# Designing an antibody Fv against a bacterial Roadblock/LC7 domain-containing protein

Target sequence: MQTLIEDIFAISNDIRYVAVYRDGQLTSTERPGLDNASASESDKYEELIVNPAILTLATQRGNIDCGGCRFILIRYGNFFQYIAPIRGGHISVGIQPLPSP

Starting Fv, with each chain numbered sequentially: VH: QVQLVQSGGEVKKPGASVKVSCKASGYSLDDQLVSWVRQAPGQGLEWMGWILKAFGLPKYAQKVQGRVSMTIDTHTSTANMELRSLRSDDTAVYYCAKTSVLSPLDDEEPRKIVWGQGTTVTVSS VL: DVVMTQSPLSLPVTLGQPASISCRSSQSLQFSSSNNYLSWFQQRPGQSPRRLIYKASNRDSGVPDRFSGSGSGTDFTLKISRVEAEDVGVYYCMQQVQSPYTFGGGTKVEIK

Every structure and binding outcome here is a computed prediction, not a measurement.

## Trial 1

Changing heavy-chain Ser28 to Glu, Gly56 to Ala and Arg111 to Tyr makes predicted binding stronger. The starting Fv cannot be placed reliably on the target, but this variant can. Glu28 rests against target Arg70, Ala56 meets target Phe80, and Tyr111 lies against target Asp7 and hydrogen-bonds to it. The substitutions share the credit, and the variant becomes the parent sequence.

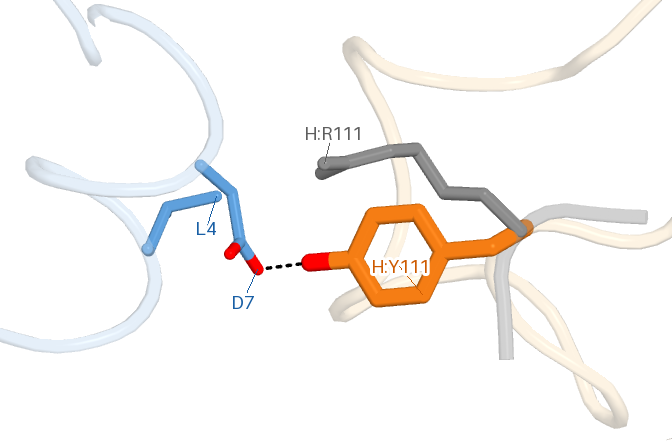
Heavy-chain Arg111 to Tyr beside target Leu4 and Asp7, with the old side chain gray, the new one orange and target residues blue. Dashes in these pictures mark polar contacts in a single prediction; the discussion ignores those that don't recur across predictions.

## Trial 2

With heavy-chain Gln32 to Glu and Phe55 to Leu, plus light-chain Phe31 to Leu, predicted affinity falls sharply. No reliable pose remains. In the parent sequence, heavy-chain Phe55 sits among target Ile15, Tyr82, Val93 and Ile95, light-chain Phe31 touches target Glu6 and Phe9, and heavy-chain Gln32 has no consistent partner. Losing either ring could matter.

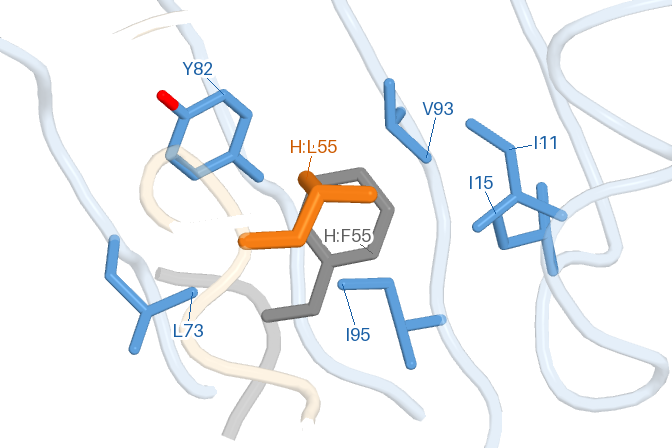
Heavy-chain Phe55 to Leu among target Ile15, Tyr82, Val93 and Ile95.

## Trial 3

Heavy-chain Phe55 to Met and Leu102 to Phe, with light-chain Phe31 to Tyr, come out far behind in the prediction. Placement is again uncertain. Flexible methionine may fill the hydrophobic site less well than a ring, or phenylalanine may crowd target Tyr82, which heavy-chain Leu102 normally contacts.

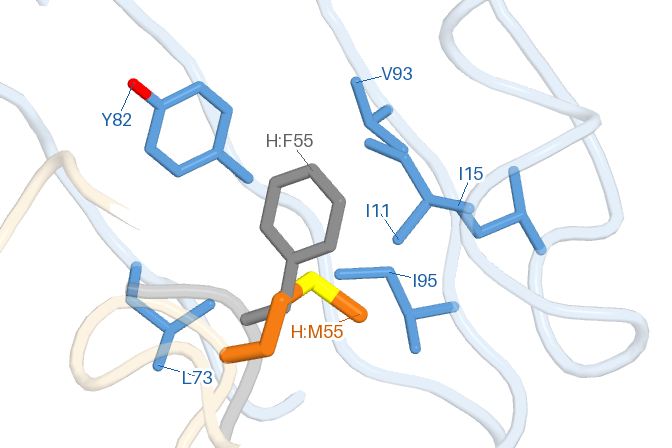
Heavy-chain Phe55 to Met, overlaid on the parent pose near target Ile15, Tyr82 and Ile95.

## Trial 4

Substituting heavy-chain Asp31 to Ile, Phe55 to Leu and Asp106 to Lys has a negative predicted effect, leaving no dependable pose. Besides the ring, the heavy chain gives up the acids that form salt bridges with target Arg70 (Asp31) and Arg87 (Asp106). Lysine might also repel target Arg87.

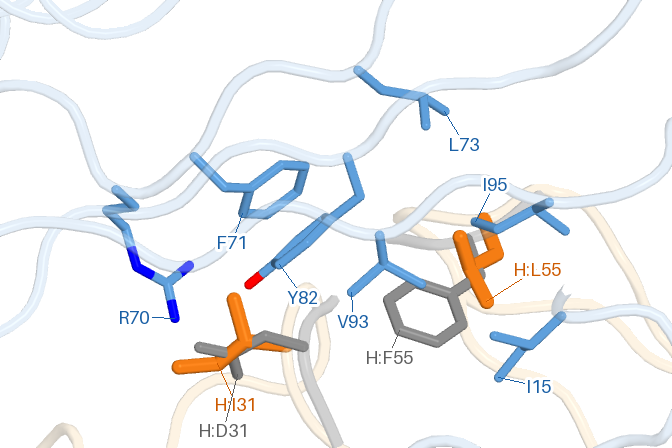
Heavy-chain Phe55 to Leu and Asp31 to Ile, overlaid on the parent pose near target Arg70, Phe71 and Tyr82.

## Trial 5

After heavy-chain Asp30 to Gln and light-chain Asn35 to Glu, predicted binding is weaker. Neutral Gln30 still touches target Phe71 but cannot keep the salt bridge to Arg70. Light-chain residue 35 trades a hydrogen bond with target Glu6 for contact with Thr3. Either polar loss may contribute, and heavy-chain Glu28, Asp31 and Ala56 also lose packing.

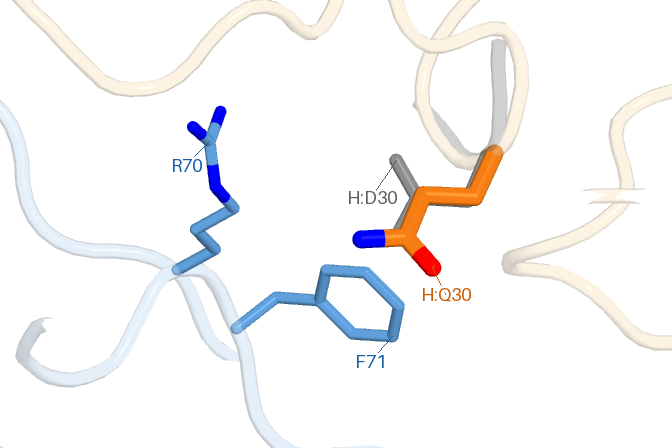
Heavy-chain Asp30 to Gln beside target Arg70 and Phe71.

## Trial 6

Heavy-chain Asp31 to Glu and Ala56 to Met come out ahead in the prediction. Glu31 keeps the salt bridge to target Arg70 and the contact with Phe71, adding a hydrogen bond to Tyr82. Met56 reaches target Leu73 as well as Phe80. Both substitutions seem to extend reach while preserving chemistry, and both enter the parent sequence.

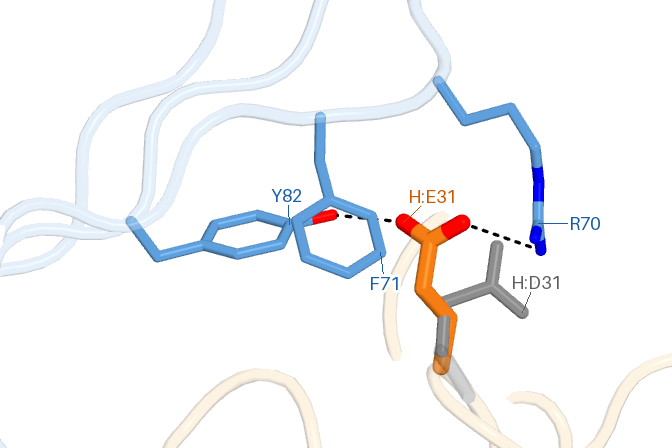
Heavy-chain Asp31 to Glu with target Arg70, Phe71 and Tyr82.

## Trial 7

Light-chain Phe31 to Tyr leaves predicted affinity about level. The ring stays against target Phe9, exchanging contact with Glu6 for a hydrogen bond to target Arg31. The substitution is not kept, but its tolerance points to the heavy-chain changes as the likelier problem in trial 3.

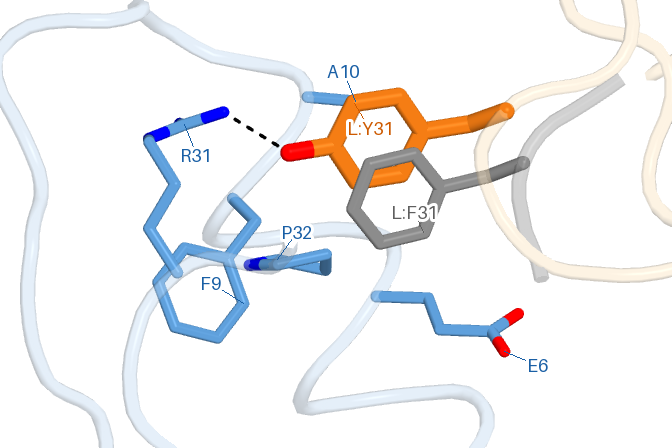
Light-chain Phe31 to Tyr near target Glu6, Phe9 and Arg31.

## Trial 8

For heavy-chain Leu57 to Arg with light-chain Ser99 to Asp, the predicted effect is negative. Arg57 gains a salt bridge to target Asp14 and a hydrogen bond to the Gln96 backbone, while Asp99 hydrogen-bonds to target Ser12 and Asn13. However, leucine's contacts with target Ile95 and Pro97 vanish, and heavy-chain Phe55 loses target Val93. The new polar bonds may not repay the lost hydrophobic packing.

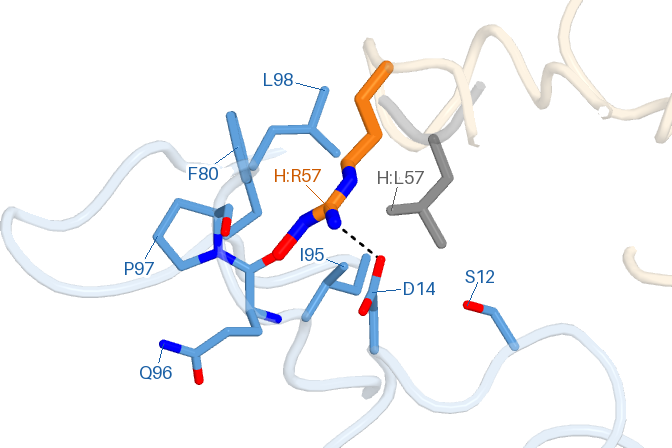
Heavy-chain Leu57 to Arg near target Asp14, Ile95, Gln96 and Pro97.

## Trial 9

With heavy-chain Ile113 to Gln, predicted affinity rises. Neither side chain touches the target consistently, so the contacts do not explain the gain. Gln113 joins the parent sequence.

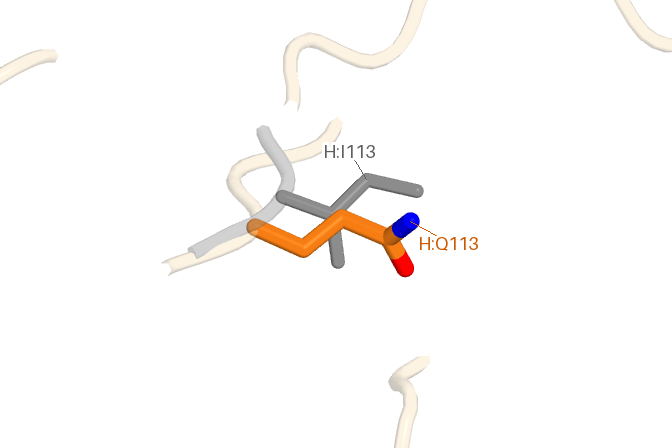
Heavy-chain Ile113 to Gln, with no target residue close enough to draw.

## Trial 10

Heavy-chain Ala54 to Tyr and Leu105 to Phe make predicted binding weaker, and the Fv adopts a different pose. Residue 54 moves from target Phe71 and Tyr82 to Arg70 and Pro85. Residue 105 leaves target Met1, Leu4 and Arg22 for Gln25. One or both rings may be too bulky for the original arrangement.

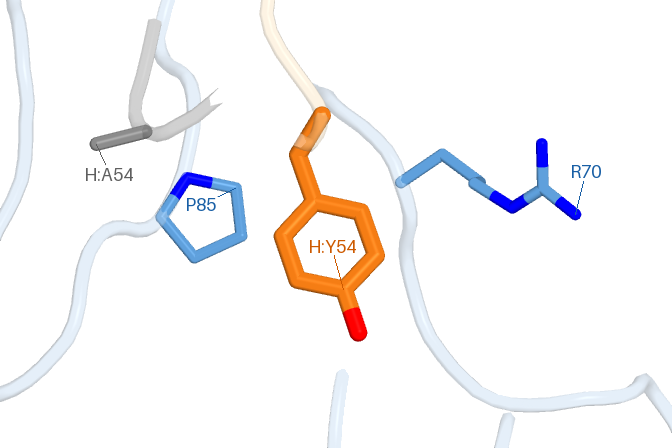
Heavy-chain Ala54 to Tyr near target Arg70 and Pro85, with the parent overlaid on the new pose.

## Trial 11

Pairing heavy-chain Gln32 to Glu with Phe55 to Leu has a strongly negative predicted effect. The Fv loses its defined placement, as in trial 2, even with light-chain Phe31 intact. Removing the well-surrounded ring is the likelier cause, although the added charge cannot be excluded.

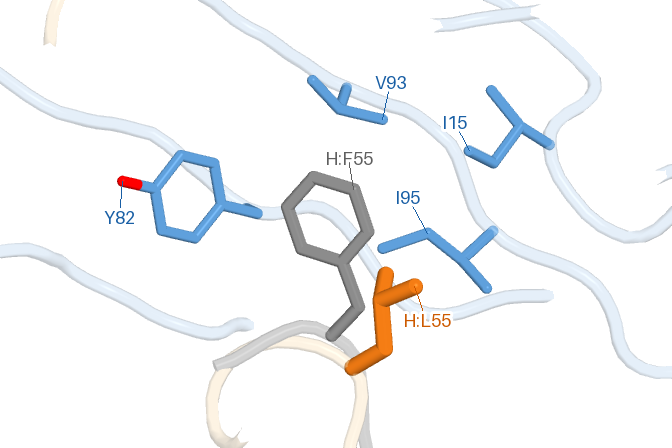
Heavy-chain Phe55 to Leu, overlaid on the parent pose beside target Ile15, Tyr82, Val93 and Ile95.

## Trial 12

Under heavy-chain Leu105 to Phe and light-chain Tyr37 to Asn, predicted affinity falls steeply. The pose shifts, and Phe105 finds no stable partner. Tyr37 lies against target Asp7 and Ala10, hydrogen-bonding to the Asp7 side chain and backbone, whereas the shorter Asn37 bonds to target Glu6 instead. Either lost anchor could be responsible.

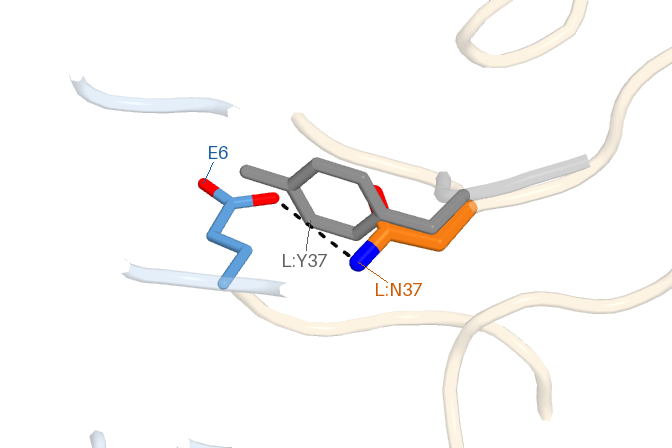
Light-chain Tyr37 to Asn near target Glu6, with the parent overlaid on the new pose.

## Trial 13

Heavy-chain Tyr111 to Met makes predicted binding much weaker. Methionine still touches target Asp7 but has no hydroxyl to bond with it. Hydrogen bonds from light-chain Tyr37 to target Asp7 and from light-chain Ser33 to target Glu6 also disappear. This lone substitution suggests that Tyr111 supports a polar network spanning both antibody chains.

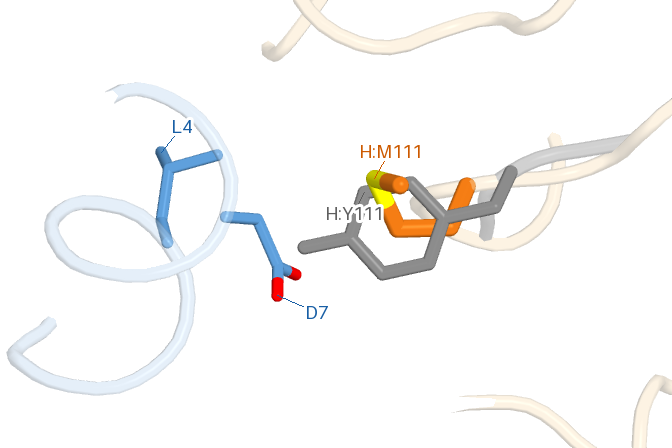
Heavy-chain Tyr111 to Met beside target Leu4 and Asp7.

## Trial 14

Together, heavy-chain Phe55 to Leu and Leu102 to Asp come out far behind in the prediction, with no trustworthy pose. Leu102 normally nestles against target Ile8 and Tyr82. Burying a carboxylate there would be costly and may compound the loss of the ring.

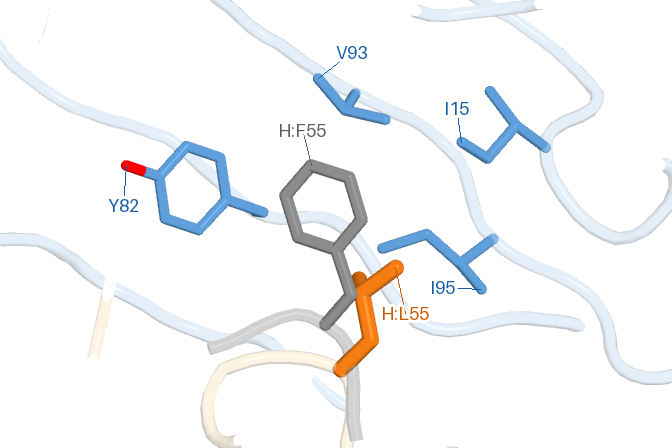
Heavy-chain Phe55 to Leu, overlaid on the parent pose among target Ile15, Tyr82, Val93 and Ile95.

## Trial 15

Heavy-chain Pro58 to Ile has a positive predicted effect and enters the parent sequence. Neither residue holds a target contact, but others rearrange. Heavy-chain Glu31 settles against target Tyr82, and heavy-chain Pro104 against target Leu4. Heavy-chain Asp107 gains a salt bridge to target Arg87, while its neighbor Asp106 loses one to target Arg22. Removing proline's backbone constraint may improve the fit indirectly.

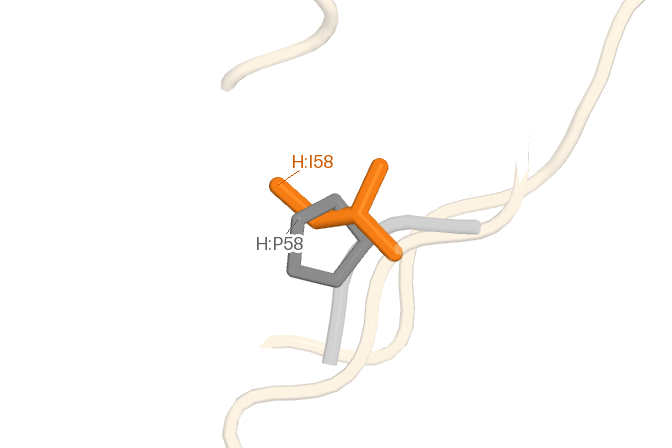
Heavy-chain Pro58 to Ile, with no target residue near enough to show.

## Trial 16

Following light-chain Phe31 to Ile, predicted binding is essentially unchanged, and the parent sequence stays. Isoleucine loses target Phe9 and only grazes Ala10, so the ring here appears dispensable.

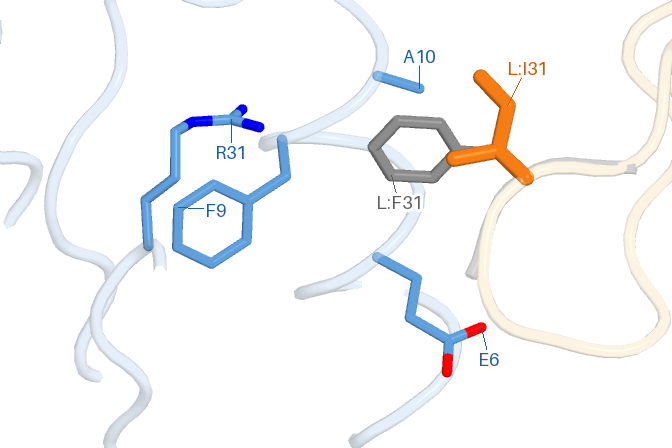
Light-chain Phe31 to Ile near target Phe9 and Ala10.

## Trial 17

With heavy-chain Leu52 to Ile, Leu57 to Phe and Leu105 to Arg, predicted affinity falls greatly. Residue 52 still just brushes target Ile11, and Phe57 retains leucine's partners. The clearest change is at residue 105, which abandons target Met1, Leu4, Val20, Ile86 and Ile91. The arginine bonds to the target backbone at Arg70 and Pro85, close to Arg70's positive charge. Lost hydrophobic burial and repulsion are plausible causes.

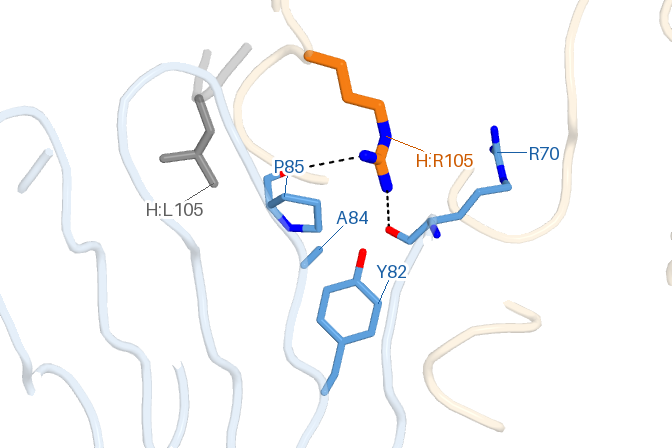
Heavy-chain Leu105 to Arg near target Arg70 and Pro85, with the parent overlaid on the new pose.

## The resulting design

The best design comes from trial 15 and is far ahead of the start in the prediction. It carries heavy-chain Ser28 to Glu, Asp31 to Glu, Gly56 to Met, Pro58 to Ile, Arg111 to Tyr and Ile113 to Gln, with the light chain unchanged.

Its sequence: VH: QVQLVQSGGEVKKPGASVKVSCKASGYELDEQLVSWVRQAPGQGLEWMGWILKAFMLIKYAQKVQGRVSMTIDTHTSTANMELRSLRSDDTAVYYCAKTSVLSPLDDEEPYKQVWGQGTTVTVSS VL: DVVMTQSPLSLPVTLGQPASISCRSSQSLQFSSSNNYLSWFQQRPGQSPRRLIYKASNRDSGVPDRFSGSGSGTDFTLKISRVEAEDVGVYYCMQQVQSPYTFGGGTKVEIK

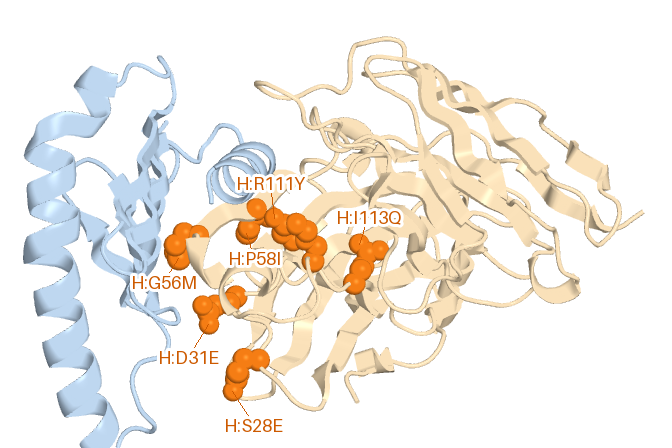
The whole complex, with the target pale blue, the binder pale orange and side chains that differ from the start as orange spheres.

## What this target wants from a binder

The predictions favor a hydrophobic center supplied by the heavy chain: aromatic Phe55 among target Ile15, Tyr82, Val93 and Ile95, flanked by small Ala54 and nonpolar Met56 and Leu57. Heavy-chain Leu102 and Leu105 cover the surface around target Ile8 and Leu4. These preferences are inferred from combined substitutions.

Around that center, they favor acids at heavy-chain 30 and 31 facing target Arg70, tyrosines at heavy-chain 111 and light-chain 37 bonding to target Asp7, and neutral light-chain hydrogen-bond donors facing target Glu6. Of these, Tyr111 has the most direct support. Heavy-chain Ile58 and Gln113 help without steady contact, while light-chain 31 tolerates Tyr or Ile.

The predictions discourage replacing the heavy-chain Phe55 ring, putting bulky rings at heavy-chain 54 or 105, removing the acids facing target Arg70, and placing charges at heavy-chain 57, 102 or 105, even when new polar bonds form.